Fitting an antibody to Arabidopsis Glutaredoxin-C10

A tryptophan ends the target chain, and its broad indole ring is the most distinctive feature of this site. The target is the glutaredoxin domain of Glutaredoxin-C10 from Arabidopsis thaliana, and the binder is an antibody Fv.

Target sequence: ESKIGRLISEHPVIIFTRFSSCCMCHVMKKLLSTVGVHPTVIEIDDGEIAYLAVEAAPVLFIGGTCVGGFESLVALHLSGQLIPRLVEVGALW

Starting design: VH: QITLKESGPTLVKPTQTLTLTCTFSGFSLSELPVAVSWIRQPPGKALEWLASIDGNDHKRYNPSLKSRLTVTKDTSKNQVVLTMTNMDPVDTATYYCARSNRRILSYWGQGTLVTVSS VL: DIQMTQSPSSLSTSVGDRVTITCRASQDIDDDLAWYQQKPGKAPKLLIYDATKLQSGVASRFSGSGSGTDFTFTISSLQPEDVATYFCQQSYSDSLTFGQGTKLEIK

A model of the two together, with the target as the first chain:
Amino acid sequence: ESKIGRLISEHPVIIFTRFSSCCMCHVMKKLLSTVGVHPTVIEIDDGEIAYLAVEAAPVLFIGGTCVGGFESLVALHLSGQLIPRLVEVGALW
Amino acid sequence: QITLKESGPTLVKPTQTLTLTCTFSGFSLSELPVAVSWIRQPPGKALEWLASIDGNDHKRYNPSLKSRLTVTKDTSKNQVVLTMTNMDPVDTATYYCARSNRRILSYWGQGTLVTVSS
Amino acid sequence: DIQMTQSPSSLSTSVGDRVTITCRASQDIDDDLAWYQQKPGKAPKLLIYDATKLQSGVASRFSGSGSGTDFTFTISSLQPEDVATYFCQQSYSDSLTFGQGTKLEIK
Repeated sequence: ESKIGRLISEHPVIIFTRFSSCCMCHVMKKLLSTVGVHPTVIEIDDGEIAYLAVEAAPVLFIGGTCVGGFESLVALHLSGQLIPRLVEVGALW
Repeated sequence: QITLKESGPTLVKPTQTLTLTCTFSGFSLSELPVAVSWIRQPPGKALEWLASIDGNDHKRYNPSLKSRLTVTKDTSKNQVVLTMTNMDPVDTATYYCARSNRRILSYWGQGTLVTVSS
Repeated sequence: DIQMTQSPSSLSTSVGDRVTITCRASQDIDDDLAWYQQKPGKAPKLLIYDATKLQSGVASRFSGSGSGTDFTFTISSLQPEDVATYFCQQSYSDSLTFGQGTKLEIK
């Protein structure tokens, strides 16, 4: 089991980012905070990004499932699916 | 109208296991996001959160007490059960169950005093 | 765990006075803070959530302010029925923690 795979399984809401100070990471954290969730944020390098098989950082995982970046998070929220997913994985209770 | 009520023994001997039942009405654990939480308060002292359980059976425990606590639910009966092992006189407290939403405890039971002594 | 420190531990003041109680968190908890009132022999009653929002049915003389680590609870004009112990509680983490309480009495 890889370190990244373990982090995904251990944290219901986790963001992987190149730089925790990046603008997109901040706005993703803020959106989640407004619904009452405080994600785990992990800085990763280019090799770790490649391992995740994702297009770009920052990338959000909820309950082990890749949601994507900020635009994907916003889409999930606007479709009304964000809160039910957060409840399902135990991040909201 | 939302109500919760704690039931169980009021006197327990040291080393015994305490089992408390929270029976509630006016809501169901199937109405997410909502959980039932257990909180205790030793006489004249601060509140201490013990455990929480939601409708998806996600359970949370106070880390300092986790080895002694088990929380379970019966959604059809609107009941949540707390079990606490190896009771000690320092565990003497009023035990409350409460309805929580996003970690805020908006509705509380009346509480039940549990005394642990020989 | 996030530690919540209240001050003062007790306070005695007169009917009609403004009462201020503070609560400090050991880390930034955004506005995820609740205030409860507990009268002797009774369960706590939620007064304020999300640091500033008044719970339905709660008198408007109660208010809350602050964000981050420093929070204030205010009773604008103390009434006789406000004699109680007041607690803050962080709602930020899954490991809920409470302040030690402030016992409010009337002179």

Every structure and binding verdict here comes from computation, not measurement. Binder residues are marked HC for the heavy chain or LC for the light chain, and numbering runs sequentially along each chain shown, without an antibody numbering scheme.

In the starting design, which is the first running best, target W93 lies among residues from both antibody chains. The heavy chain also meets target G36 and the stretch from V87 to L92, while the light chain reaches target S33 and H38.

Round 1 pairs HC R102→Y in CDR-H3 with LC D30→N in CDR-L1. The arginine shares a backbone-to-backbone hydrogen bond with target W93, and the aspartate hydrogen-bonds to target S33. What verdict would you give the pair?

Result: Unfavourable; predicted binding falls steeply, and the starting design stays. The antibody cannot be placed reliably, so contacts offer no explanation. Each substitution removes a charge, but their effects cannot be separated.

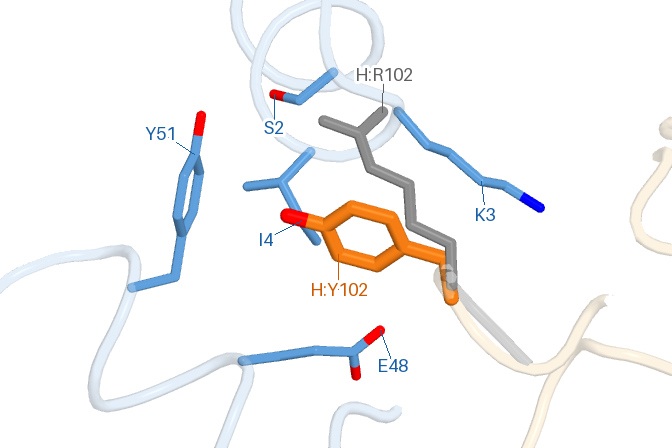
HC R102→Y near target S2, K3, I4, E48 and Y51, with the old binder overlaid on the new pose, the old side chain gray, the new one orange and target residues blue. The close-ups each come from a single predicted structure, whose polar contacts are dashed; the text counts only contacts that most of the models share.

Round 2 combines HC N101→D and HC R103→Q in CDR-H3. The asparagine only grazes target W93, while the arginine rests against it and hydrogen-bonds to the backbone of target G36. Quick sanity check: gain, loss, or wash?

Result: A predicted wash, so neither is kept. HC D101 remains peripheral. HC Q103 loses the bond to target G36 but still lies against W93 and bonds to its backbone. HC W49 and S100 also meet that tryptophan, and HC R60 presses on target G90, so the new contacts may offset the lost one.

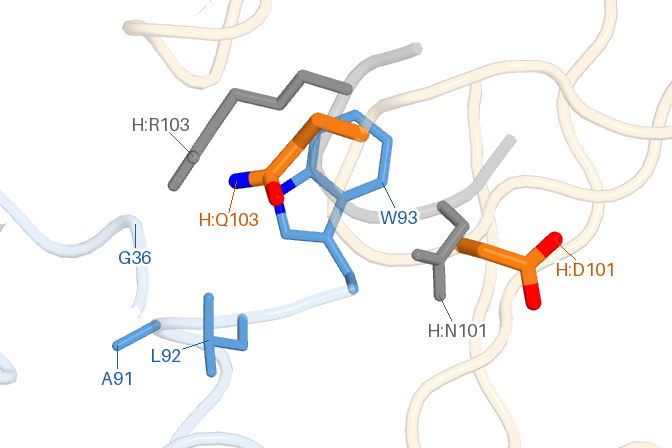
HC R103→Q and HC N101→D with target G36, A91, L92 and W93.

Round 3 makes HC R103→K alone, replacing the same arginine that touches target G36 and W93. Is binding preserved in this variant?

Result: No, predicted binding is reduced, and the arginine stays. No dependable structure emerges. Positive charge alone seems insufficient, perhaps because lysine lacks the flat hydrogen-bonding end group that arginine and glutamine both have.

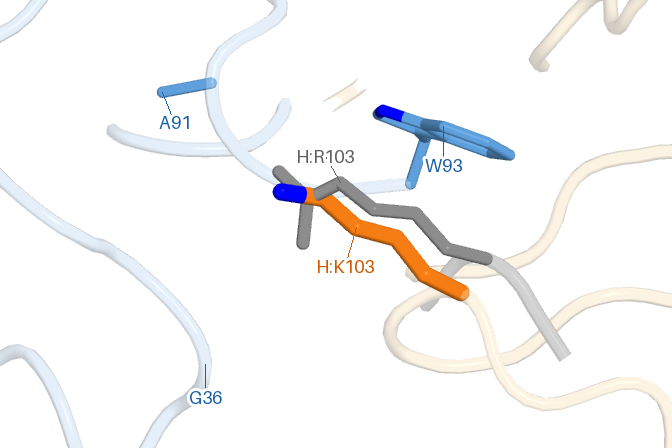
HC R103→K with target G36, A91 and W93.

Round 4 tries HC P33→Y in CDR-H1, where the proline nestles against target V87, L92 and W93. What is your verdict?

Result: Unfavourable; modelled binding goes down, and the substitution is dropped. The resulting geometry is uncertain, though a tyrosine may be too bulky for the space the compact proline occupies.

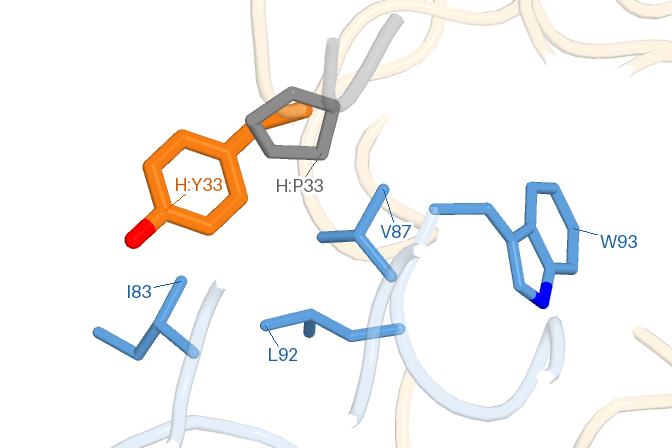
HC P33→Y with target I83, V87, L92 and W93.

Round 5 makes HC R103→I, putting a branched hydrocarbon where arginine bonds to target G36 and leans on W93. Gain, loss, or wash?

Result: A large predicted loss, leaving the running best unchanged. There is no trustworthy pose to inspect. Isoleucine's side chain is shorter and cannot form hydrogen bonds, which suggests that hydrophobic contact alone does not satisfy this position.

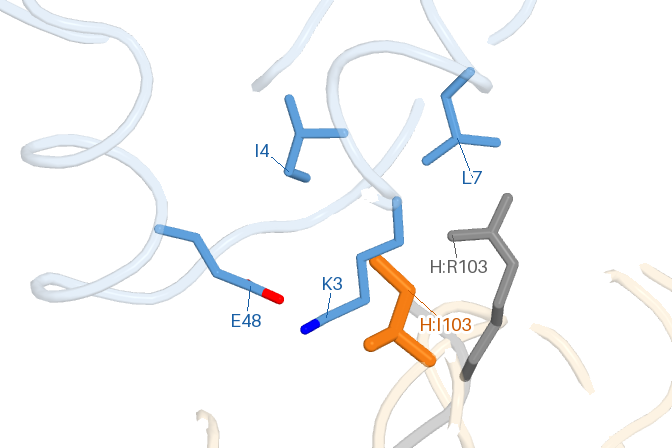
HC R103→I near target K3, I4, L7 and E48, with the old binder overlaid on the new pose.

Round 6 joins HC H58→Y in CDR-H2 with LC Y92→E in CDR-L3. The histidine bonds to the backbone of target E88 and lies along E88, V89 and G90; LC Y92 rests on target H38. Does binding survive?

Result: No, it is predicted to be greatly reduced, and both are discarded. The modelled contacts are unreliable. A larger ring might fit poorly along the target backbone, or glutamate might be a poor replacement for an aromatic surface; this round cannot say which.

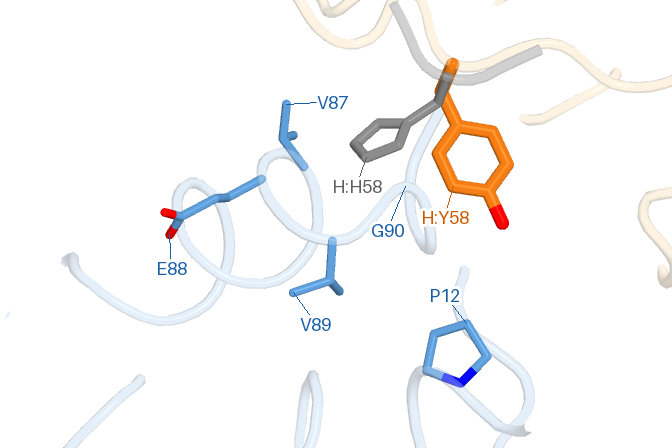
HC H58→Y with target P12, V87, E88, V89 and G90.

Round 7 makes HC S100→L, enlarging a CDR-H3 residue that just brushes target W93. How would you judge it?

Result: Neutral; computed binding is flat, and serine stays. Leucine does reach target W93, and HC R103 gains a backbone bond to it, but HC A35 and R103 stop packing against it. The extra bulk appears to trade one contact for another.

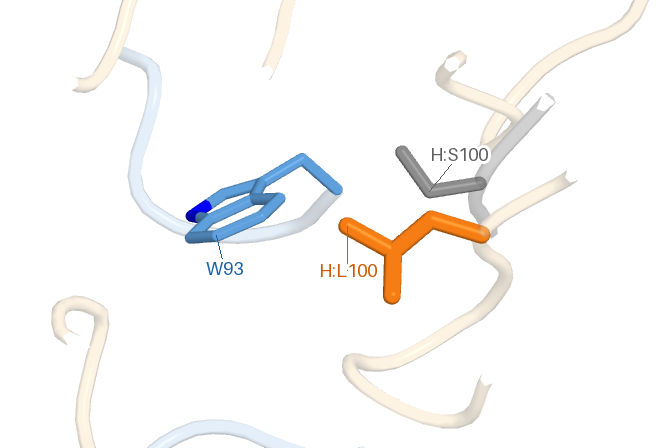
HC S100→L with target W93.

Round 8 pairs HC R102→H with LC Y92→T. The arginine's backbone bonds to target W93, and the tyrosine contacts target H38. Is this a gain, a loss, or a wash?

Result: A heavy loss in predicted binding, with no convincing placement, so the starting design remains. Each position has now appeared in two poor variants, but always alongside another substitution, so neither can be blamed individually.

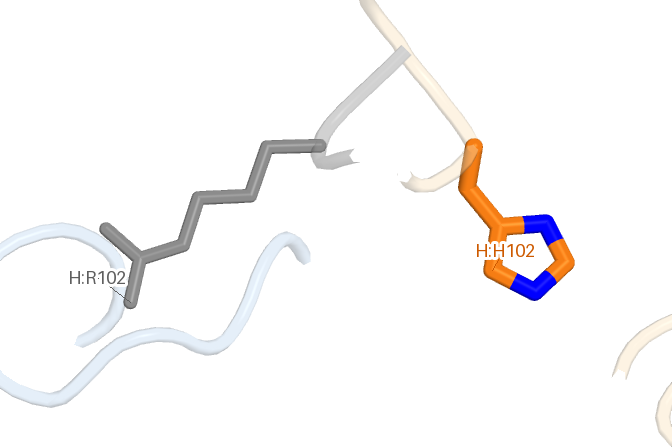
HC R102→H, with the old binder overlaid on the new pose and no target residue near enough to draw.

Round 9 brings HC N56→R and HC R60→W into CDR-H2. The asparagine scarcely reaches target V87 and E88, while HC R60 bonds to the backbone of target G90 and touches W93. Is binding preserved?

Result: Preserved and improved in the prediction, and this variant becomes the running best. HC R56 forms a salt bridge with target E88, and HC W60 lies against target G90 and W93. Elsewhere, HC L32 meets target P84, HC H58 bonds to the backbone of target V87, and HC S100 closes on target W93. Charge pairing and a broader aromatic surface could both contribute.

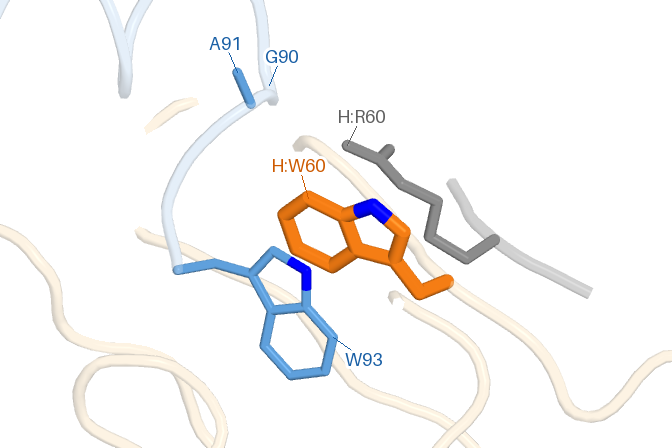
HC R60→W with target G90, A91 and W93.

Round 10 applies HC H58→T to this new design. Here the histidine bonds to the backbones of target V87 and E88 and sits against E88 and G90. What verdict would you give?

Result: Unfavourable; expected binding drops sharply, and histidine is retained. No reliable complex is found, but this substitution stands alone, so the position evidently matters. Threonine is probably too short to reproduce the ring's bonding and packing.

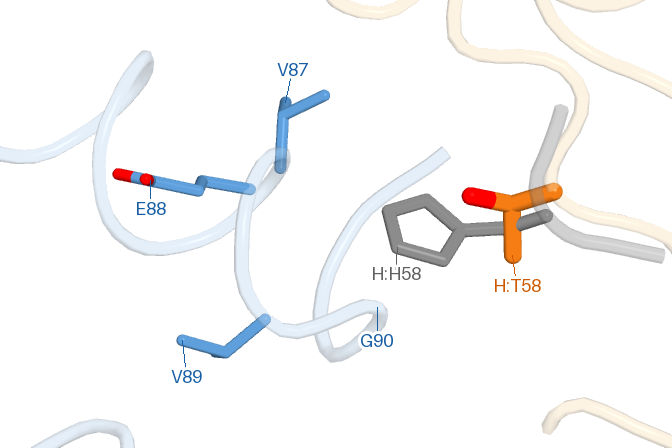
HC H58→T with target V87, E88, V89 and G90.

Round 11 makes HC W60→H, shrinking the ring that covers target G90 and W93. Quick check: gain, loss, or wash?

Result: A computed wash, so tryptophan stays. Histidine both touches and hydrogen-bonds to target W93, and HC H58 picks up target V89. Meanwhile HC L32, P33 and A35 lose their packing with target P84, L92 and W93, respectively. The gains and losses plausibly cancel.

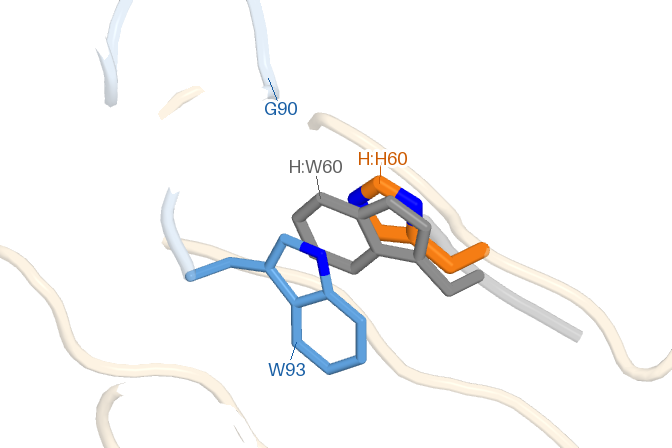
HC W60→H with target G90 and W93.

Round 12 combines HC R103→A with LC D30→L. In the running best, the arginine bonds to the backbones of target G36 and W93 and rests against W93; the aspartate bonds to target S33 and touches H38. Does binding hold up?

Result: No, modelled binding is far weaker, and neither is carried forward. The pose is too uncertain to interpret. Both side chains lose their polar groups, and although earlier rounds make HC R103 a suspect, the light-chain substitution may contribute too.

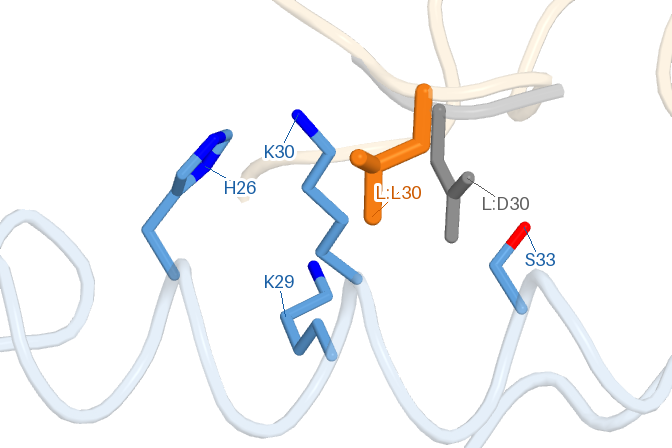
LC D30→L near target H26, K29, K30 and S33, with the old binder overlaid on the new pose.

Round 13 pairs HC P33→G with HC N101→H. The proline now packs only against target L92, and the asparagine skims target W93. What is your verdict on these two?

Result: Favourable; predicted binding goes up, and both join the running best. HC G33 makes only glancing contact with target V87, L92 and W93, as HC H101 does with target W93. HC H58 gains contact with target V89 but loses its bond to V87. These contacts do not explain the gain. Glycine might let the loop relax, but neither substitution is tested alone.

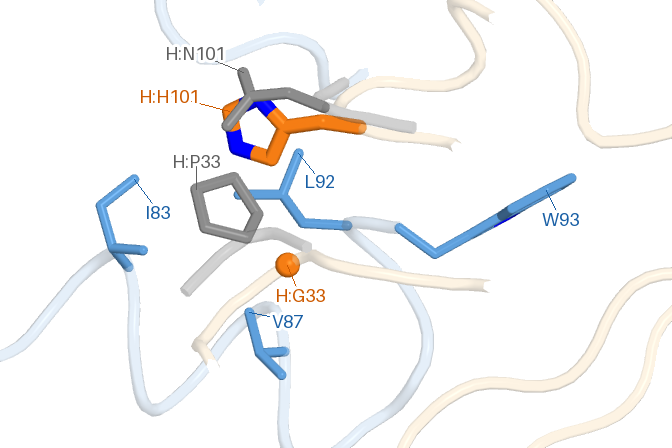
HC P33→G and HC N101→H with target I83, V87, L92 and W93.

Round 14 makes HC S100→T, adding a methyl group to a serine that now sits against target W93. Gain, loss, or wash?

Result: A predicted gain, and threonine is kept. It maintains the contact with target W93, while LC D30 gives up its bond to target S33 and settles against H38. Threonine may fill the space beside the indole without displacing neighbours as leucine seems to, although leucine is tested in an earlier design.

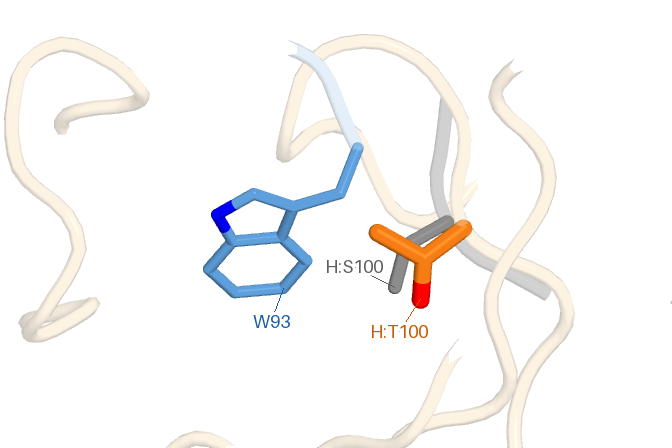
HC S100→T with target W93.

The round 14 design is the best overall, with predicted binding far better than at the start. It carries HC P33→G, N56→R, R60→W, S100→T and N101→H, and its light chain is unchanged.

Final design: VH: QITLKESGPTLVKPTQTLTLTCTFSGFSLSELGVAVSWIRQPPGKALEWLASIDGRDHKWYNPSLKSRLTVTKDTSKNQVVLTMTNMDPVDTATYYCARTHRRILSYWGQGTLVTVSS VL: DIQMTQSPSSLSTSVGDRVTITCRASQDIDDDLAWYQQKPGKAPKLLIYDATKLQSGVASRFSGSGSGTDFTFTISSLQPEDVATYFCQQSYSDSLTFGQGTKLEIK

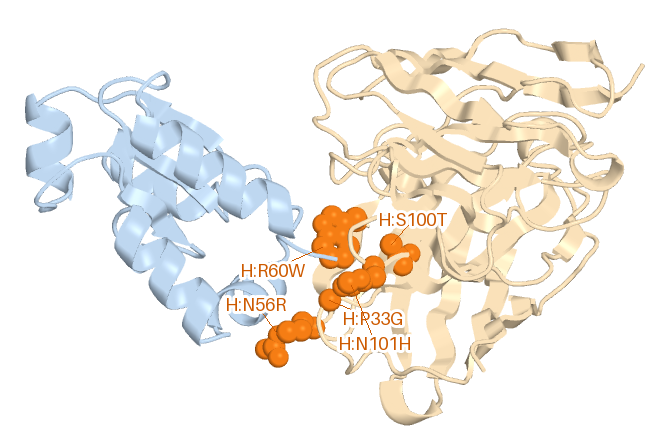
The whole final complex, with the target pale blue, the binder pale orange and side chains that differ from the start as orange spheres.

The predictions favour a binder that encloses target W93, here with HC A35, S52, W60, T100 and R103 and LC D94 and L96. An aromatic ring suits HC 60, where tryptophan and histidine perform alike, and modest bulk suits HC 100. They also favour hydrogen bonds to exposed target backbone: HC H58 to target E88, HC R102 to target T34, V35 and W93, and HC R103 to target G36, A91 and W93. That argues for histidine at HC 58 and a long, flat-ended polar side chain at HC 103.

At the edges, the favoured design pairs HC R56 with target E88, rests HC L32 on target P84 and V87, and surrounds target H38 with LC D30, D32 and Y92. HC R56, W60, G33 and H101 arrive in pairs, so their individual benefits remain uncertain. The predictions disfavour tyrosine at HC 33, threonine at HC 58, and lysine or isoleucine at HC 103. Replacing HC R102, LC D30 or LC Y92 also looks risky, though only paired substitutions support that caution.